The target is a Rieske domain-containing protein from Bacillales.

Target sequence: MQEVVCQKDDLQPGEMMESTFGRHSIVVCRSSNGEYYAFMNRCIHQGAPLSKGKLCGAPEPTDNVGEYNFVKEGDILRCPWHGREFDITNKGCMLANEKLKLKDFKVMVEEDNVIVYK

Starting binder sequence: QNSYQYELWNELYFSPILYSWYYKVHQLVSEDDEAYDLDERLIKALENGDKKEYKKVLKEIRDFLKRIQ

The predicted pose of the binder on its target:
Amino acid sequence: MQEVVCQKDDLQPGEMMESTFGRHSIVVCRSSNGEYYAFMNRCIHQGAPLSKGKLCGAPEPTDNVGEYNFVKEGDILRCPWHGREFDITNKGCMLANEKLKLKDFKVMVEEDNVIVYK
Amino acid sequence: QNSYQYELWNELYFSPILYSWYYKVHQLVSEDDEAYDLDERLIKALENGDKKEYKKVLKEIRDFLKRIQ
């Protein structure tokens, strides 16, 4: 099964939107390098609508005390309710617990269509 | 969302055994109609704070997972 869920230009890098795939509510994300990803639109922590969250970066310490670089900017989906963070470029794996991941879907782009597969 | 939803979600999330059942069935929702139905029933019970249905669905999830392993 496959379905067009949005157009390429519906999202800029670092943006995400709610869409549908059959009976599933999904979140479609565009990473910092322009690639598209899709997940069930429900946080595995406590069921928050992920599309109401934000794509952000992950903090990384520097050599300066109390200073952090943000790496992977635009590639980390932060849940709106409790701030759980998922790496959209790594199948939706949770940053705090690598054993957990979002339910992901295969995504391809054909011409201007963003397509999700079962 | 409401206080009843948080109570049941907290119980589920902080129980390693119960959460593992939910997590496994949730990963199957696009591939198995029974998994989809069980997942939806559990989420509805959590949203409504329906402890009776919550416990019932979790037992059905356990039994489903045993059947498909």

Every structure and outcome here is a computed prediction, not a laboratory measurement.

## Variant 1

The binder changes are Q27W, Y36F and I43L. Q27 hydrogen-bonds to target K101, including its backbone, Y36 rests against target R23 and H24, and I43 against target R42. Would you keep this variant or drop it?

Drop it; predicted binding suffers, and the starting sequence remains the working design. No reliable bound structure emerges. Tryptophan may be too bulky beside K101, but any of the changes could be responsible.

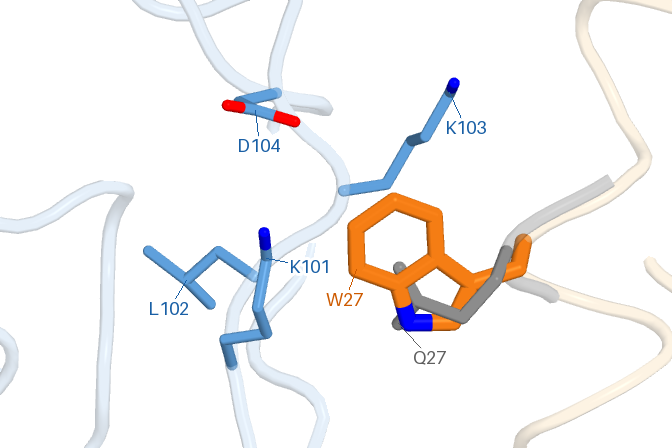
Q27W near target K101, L102 and K103, with the old side chain gray, the new one orange and target residues blue. In every panel, a dashed line is a polar contact in that particular model; the text counts only contacts that most of the models share.

## Variant 2

Y13 lies against target H45, Q27 bonds to target K101, and S30 touches target H24 and F105 while hydrogen-bonding to K103. Do Y13N, Q27M and S30D make a stronger or a weaker candidate?

Weaker, the prediction suggests. N13 bonds to the H45 backbone, M27 leans on K103, and D30 forms a salt bridge with K103. However, binder E31 loses its own bridge to that lysine, and binder Y23 leaves target I44. D30 may simply compete with E31.

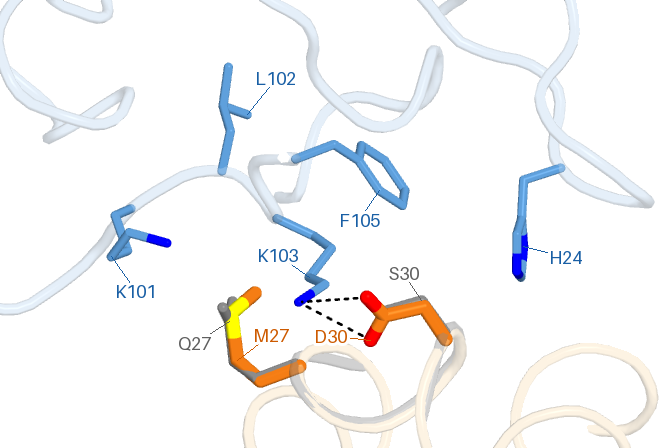
S30D and Q27M with target H24, K101, K103 and F105.

## Variant 3

Y6 grazes target Q46, N10 hydrogen-bonds to it, and V29 sits against target M40. Do Y6F, N10D and V29I leave binding unchanged?

No, predicted binding goes down. F6 reaches target W81 and D10 keeps the Q46 bond, but I29 meets target K103 instead of M40. Binder W9, Y19 and S30 lose touch with target H45, L100 and H24 respectively, suggesting that the binder sits less snugly.

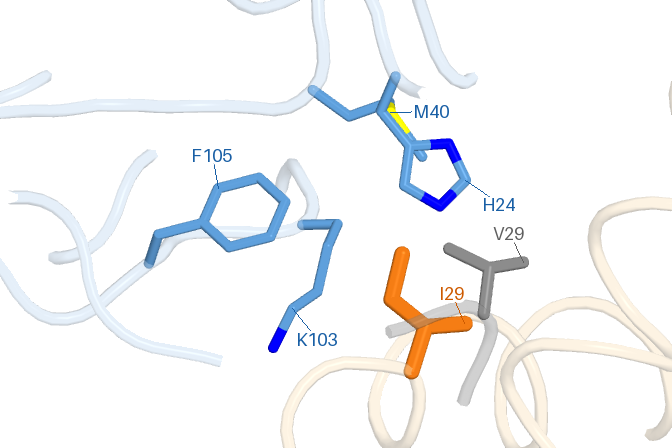
V29I with target H24, M40, K103 and F105.

## Variant 4

Next come W9Y, Y13N and S30D. W9 covers target H45, Q46 and G47, Y13 touches H45, and S30 meets target H24, K103 and F105. Is this one to keep or drop?

Drop it; expected binding suffers badly, and the binder cannot be placed with confidence. Shrinking both aromatic residues may leave too little surface against the H45 loop, though S30D could also contribute.

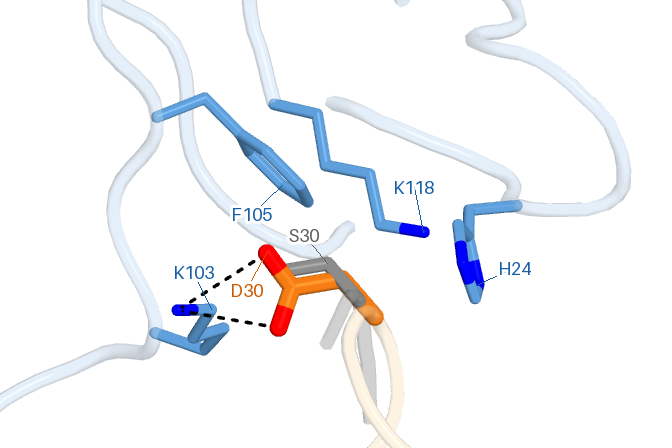
S30D with target H24, K103, F105 and K118.

## Variant 5

N10 bonds to target Q46, and D33 pairs with target R23. Binder Y23 lies on target I44 and L100 and hydrogen-bonds to the K101 backbone. Would N10S, Y23F and D33L give a stronger or a weaker binder?

Much weaker, by prediction, with no dependable structure to inspect. Phenylalanine lacks tyrosine's hydroxyl and leucine cannot form a salt bridge, so the loss of polar anchors is a plausible cause.

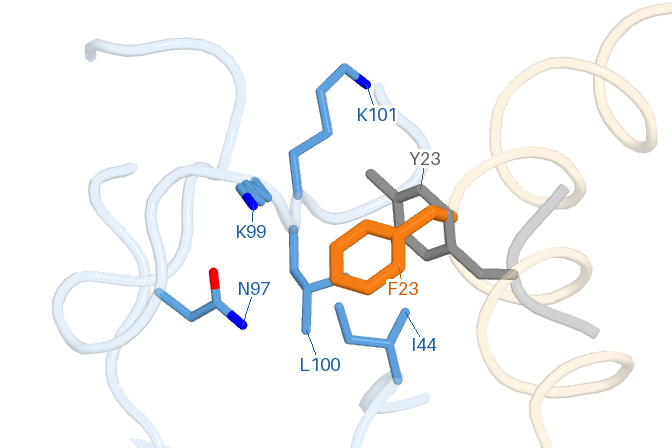
Y23F, laid onto the earlier design's pose, near target I44, L100 and K101.

## Variant 6

This variant combines N10S, Y13M and S30D. The original residues contact target Q46, H45 and the H24/K103/F105 patch respectively. Does binding stay the same?

No, computed binding falls, and how the binder sits is uncertain. S30D is common to several setbacks now, perhaps because a charge fits poorly beside F105. Each time position 13 also changes, so the blame is unsettled.

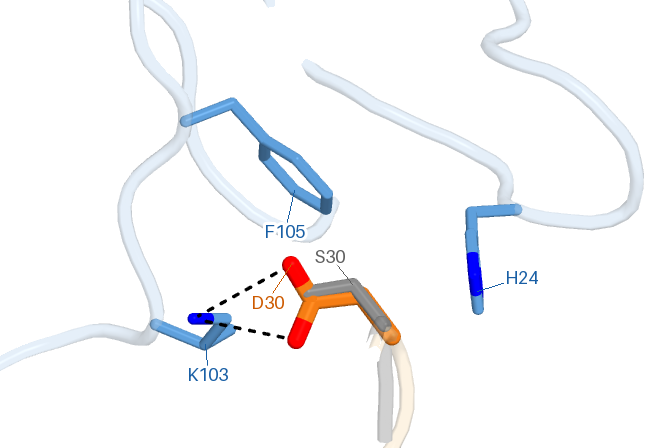
S30D beside target H24, K103 and F105.

## Variant 7

The changes are F14N, Q27M and R62K. Q27 hydrogen-bonds to target K101, while F14 and R62 have no lasting target contact. Would you keep them or drop them?

Keep them; predicted binding improves, and this becomes the working design. M27 lies along target L102 and K103, although binder Y23 loses target I44 and S30 loses target H24. Flexible, nonpolar methionine may suit leucine and the hydrocarbon stem of lysine. Q27M also appears in variant 2, so its companions evidently matter.

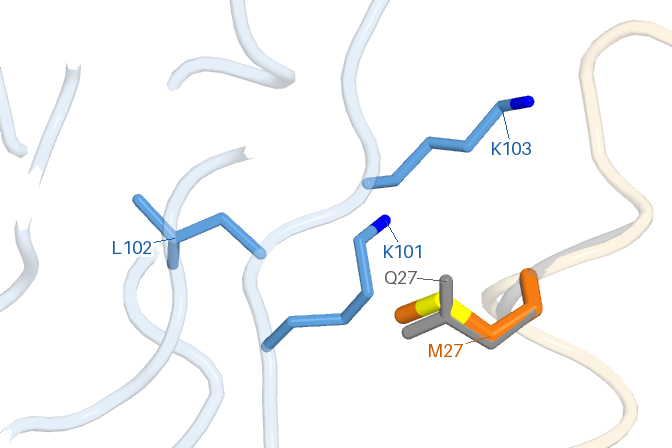
Q27M with target K101, L102 and K103.

## Variant 8

W9 covers target H45 through G47, H26 touches target M40 and bonds to R42, and D39 forms a salt bridge with R42. Is a variant with W9F, H26I and D39Y stronger or weaker?

Far weaker, it seems from the prediction, which finds no convincing bound arrangement. Giving up the polar links to R42 while shrinking the ring at position 9 may remove too much support at once.

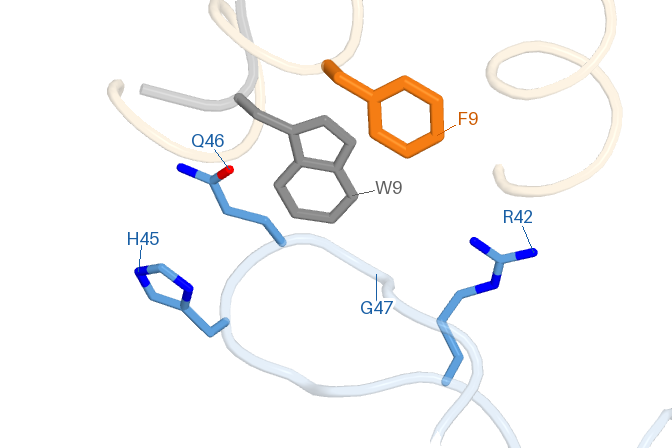
W9F with target R42, H45, Q46 and G47.

## Variant 9

D39 pairs with target R42, whereas K62 and D63, on the fourth helix, make no regular target contact. Do D39Y, K62R and D63E leave binding as it is?

No, modelled binding drops sharply. Y39 rests on R42 and hydrogen-bonds to it, while binder H26 loses its R42 bond. Binder Y13 gains a bond to target R84, and Y22 and H26 reach target I44. Weaker polar pairing with R42 may contribute, but these contacts do not explain so large a fall.

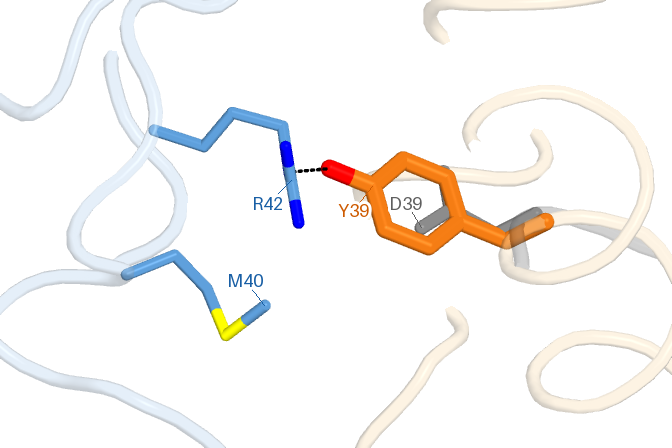
D39Y with target M40 and R42.

## Variant 10

Y13 rests against target H45, and binder I43 against target R42. Should Y13N and I43M be kept or dropped?

Keep both; predicted binding improves, and they join the working design. N13 hydrogen-bonds to the H45 backbone, M43 maintains contact with R42, and binder S30 regains target H24. A short amide plausibly suits the loop's exposed backbone. The earlier Y13N variants both carry S30D, which may mask a benefit, though I43M could also account for this gain.

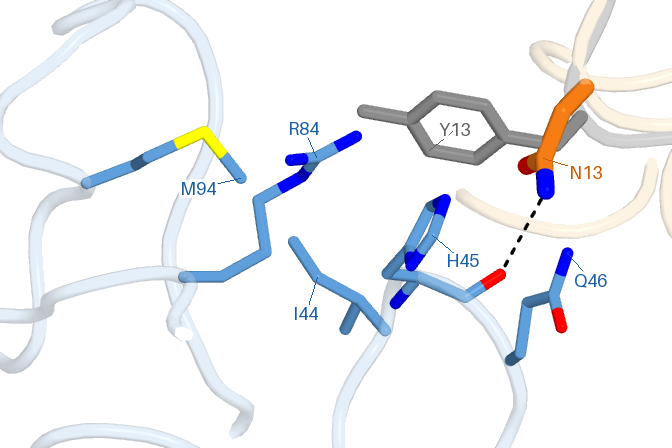
Y13N with target I44, H45, Q46 and R84.

## Variant 11

Here the changes are S15D, D39Y and K55E. D39 has its salt bridge to target R42, and S15 and K55 have no persistent target partner. Is the candidate stronger or weaker?

Stronger, according to the prediction, and it becomes the working design. Y39 lies against R42. Binder N13 takes over the bond to target Q46 from N10, and Y22 settles on target I44 and bonds to its backbone, while W9 loses target H45 and G47.

Since D39Y also appears in variants 8 and 9, its value seems to depend on context. The new acidic residues might help by complementing the target's lysines and arginines from a distance.

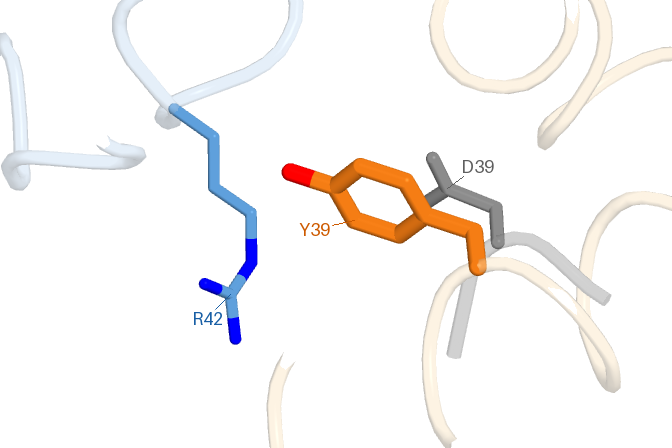
D39Y beside target R42.

## Variant 12

Now consider Q5S, N10S, W21L and E40W. Binder E40 only brushes target R42 at this stage, and the others have no consistent target contact. Is binding unaffected?

No, predicted binding goes up, and all these changes enter the working design. W40 lies against R42, which Y39 and M43 largely leave. Binder Y22 moves its hydrogen bond from the backbone of target I44 to that of C43, and H26 gains contact with I44. Tryptophan's broad ring suits arginine's flat, charged end, a likely contribution that this variant does not isolate.

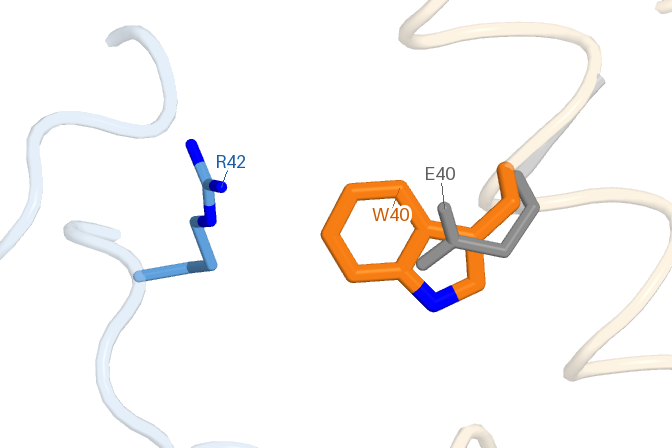
E40W beside target R42.

## Variant 13

M27 runs along target K101, L102 and K103, Y36 rests on target R23 and H24, and Y39 skims target R42. Would you keep or drop M27F, Y36L and Y39M?

Drop them; predicted binding suffers heavily, and no trustworthy complex forms in the calculation. A rigid ring may fit position 27 less well than methionine, and leucine may not replace the flat face that Y36 offers.

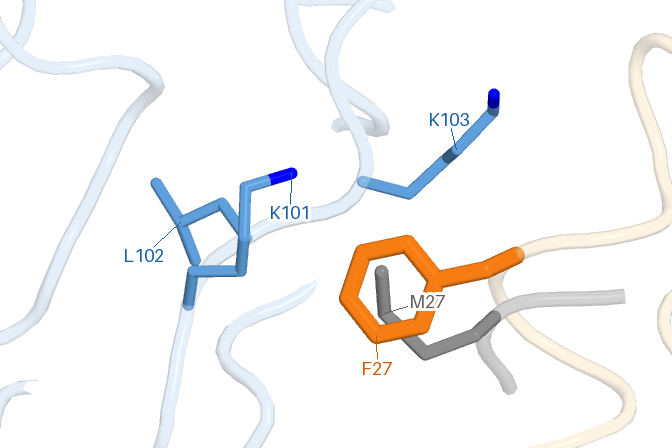
M27F with target K101, L102 and K103.

## Variant 14

Binder Y23 touches target I44 and L100 and bonds to the K101 backbone, while E31 pairs with target K103. Do Y23F and E31A make the candidate stronger or weaker?

Much weaker, the calculation suggests. F23 still touches I44, L100 and K101 but cannot make the hydrogen bond, and A31 loses the salt bridge, merely grazing target K118. Binder S30 picks up a bond to K103, while Y22 loses its bond to target C43. Nonpolar contact alone apparently cannot replace these polar links.

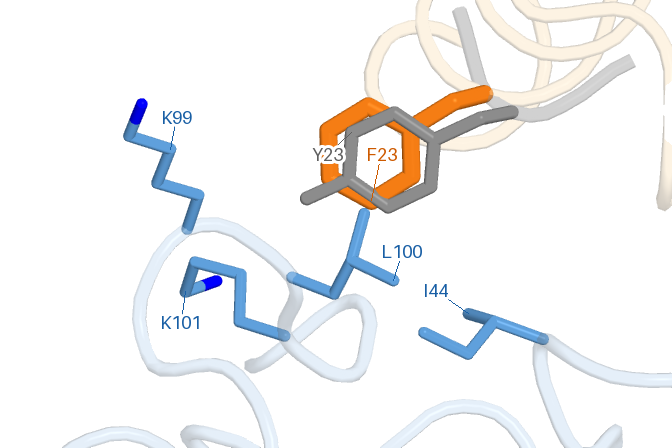
Y23F with target I44, K99, L100 and K101.

## Variant 15

The changes are N13D, Y22V, E31Y and Y36K. N13 bonds to target H45 and Q46, Y22 engages target C43 and I44, E31 pairs with target K103, and Y36 touches target R23 and H24. Does binding hold steady?

No, expected binding falls steeply, leaving the binder's position unresolved. Aspartate cannot donate hydrogen bonds as asparagine does, valine lacks tyrosine's reach, and Y31 cannot form a salt bridge. K36 may also repel target R23.

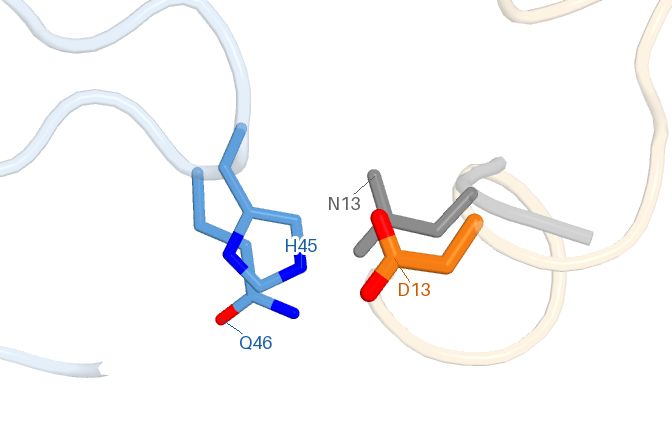
N13D, laid onto the earlier design's pose, near target H45 and Q46.

## Variant 16

Binder Y23 holds target I44, L100 and K101, and H26 touches target R42 and I44. Y36 meets target R23 and H24, and Y39 grazes R42. Are Y23L, H26R, Y36F and Y39F worth keeping?

No; predicted binding suffers greatly, and no placement is credible. L23 gives up both ring and hydroxyl, while R26 would bring a positive charge close to target R42. Either could be costly.

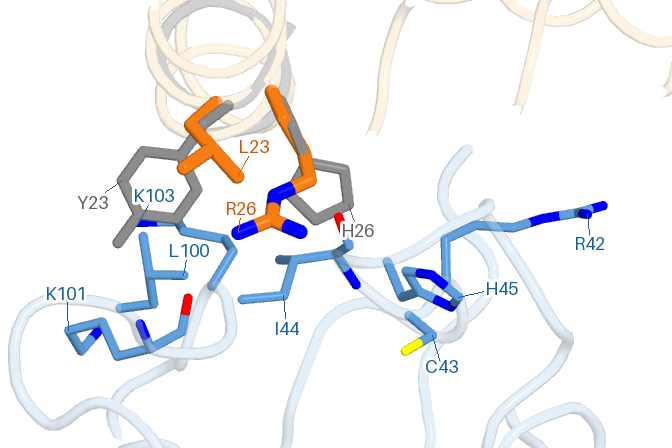
Y23L and H26R, laid onto the earlier design's pose, near target R42, I44, L100 and K101.

## Variant 17

Y22 rests on target I44 and bonds to the C43 backbone, and D33 pairs with target R23. Would Y22R and D33A yield a stronger or a weaker candidate?

Far weaker, as modelled, with no well-defined complex. Arginine is probably a poor substitute for a ring against nonpolar I44, and alanine removes the charge that pairs with R23.

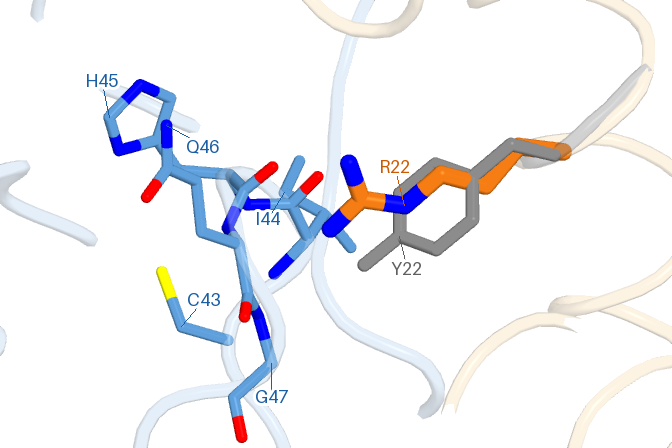
Y22R, laid onto the earlier design's pose, near target C43, I44 and H45.

## Variant 18

M27 lies along target K101 through K103, and D33 forms a salt bridge with target R23. Do M27F and D33E leave binding unchanged?

No, predicted binding goes down. F27 touches the same residues and E33 keeps the bridge, so the contacts do not explain the loss. The stiffer ring or longer acid may fit less comfortably.

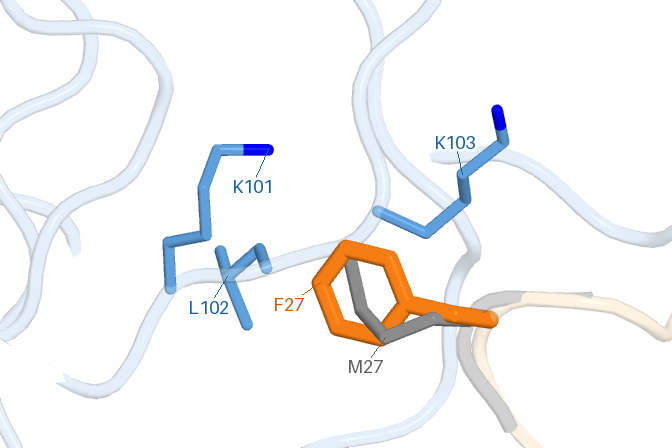
M27F beside target K101, L102 and K103.

## Variant 19

Y22 engages target C43 and I44, V29 sits against target M40, and Y39 is at the fringe of target R42. Would you keep or drop Y22L, V29T and Y39F?

Drop them; computed binding suffers severely, and the bound structure is uncertain. Leucine cannot make Y22's hydrogen bond, and threonine puts a polar group against M40, either of which may loosen the fit.

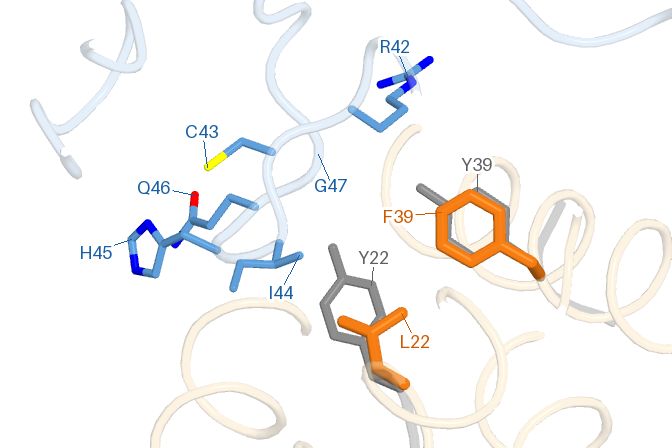
Y22L and Y39F with target R42, C43, I44 and H45.

## What the predictions favor

The best design is variant 12, which has a confidently modelled interface and is predicted to bind far better than the start. It carries Q5S, N10S, Y13N, F14N, S15D, W21L, Q27M, D39Y, E40W, I43M, K55E and R62K.

Final binder sequence: QNSYSYELWSELNNDPILYSLYYKVHMLVSEDDEAYDLYWRLMKALENGDKKEYEKVLKEIKDFLKRIQ

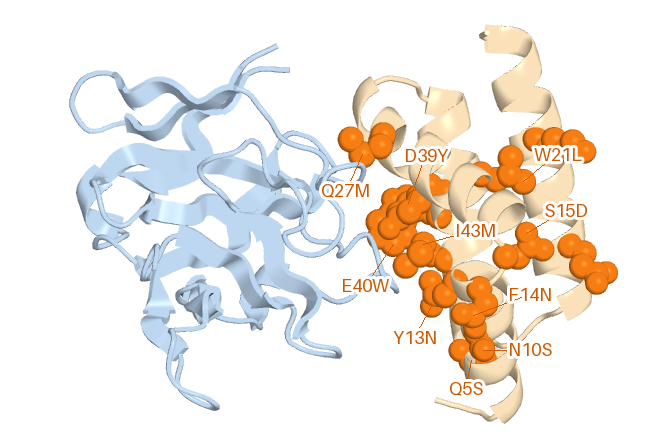
The whole final complex, with the target pale blue, the binder pale orange and side chains that differ from the start as orange spheres.

Because changes always come in groups, individual preferences are inferences. Around the target's C43 to Q46 loop and L100, the predictions favor side chains that combine close fit with hydrogen bonding. Binder Y19, Y22 and Y23 rest on I44 or L100 and bond to the backbones of I44, C43 and K101 respectively. Binder N13 offers a small amide to H45 and Q46, and W9 a large ring to Q46.

Target R42 appears to suit aromatic neighbors, binder H26 and W40, while K101 through K103 suit flexible M27. Small residues fit best at V29, against target M40, and S30, against target H24 and F105. The predictions also favor keeping acidic E31 for target K103, acidic D33 for target R23, and aromatic Y36 against R23 and H24.

They argue against replacing the tyrosines at binder positions 22, 23 and 36, shrinking W9, or removing the charges at 31 and 33. A ring at 27, aspartate at 30 and positive charges facing the target's arginines also look best avoided.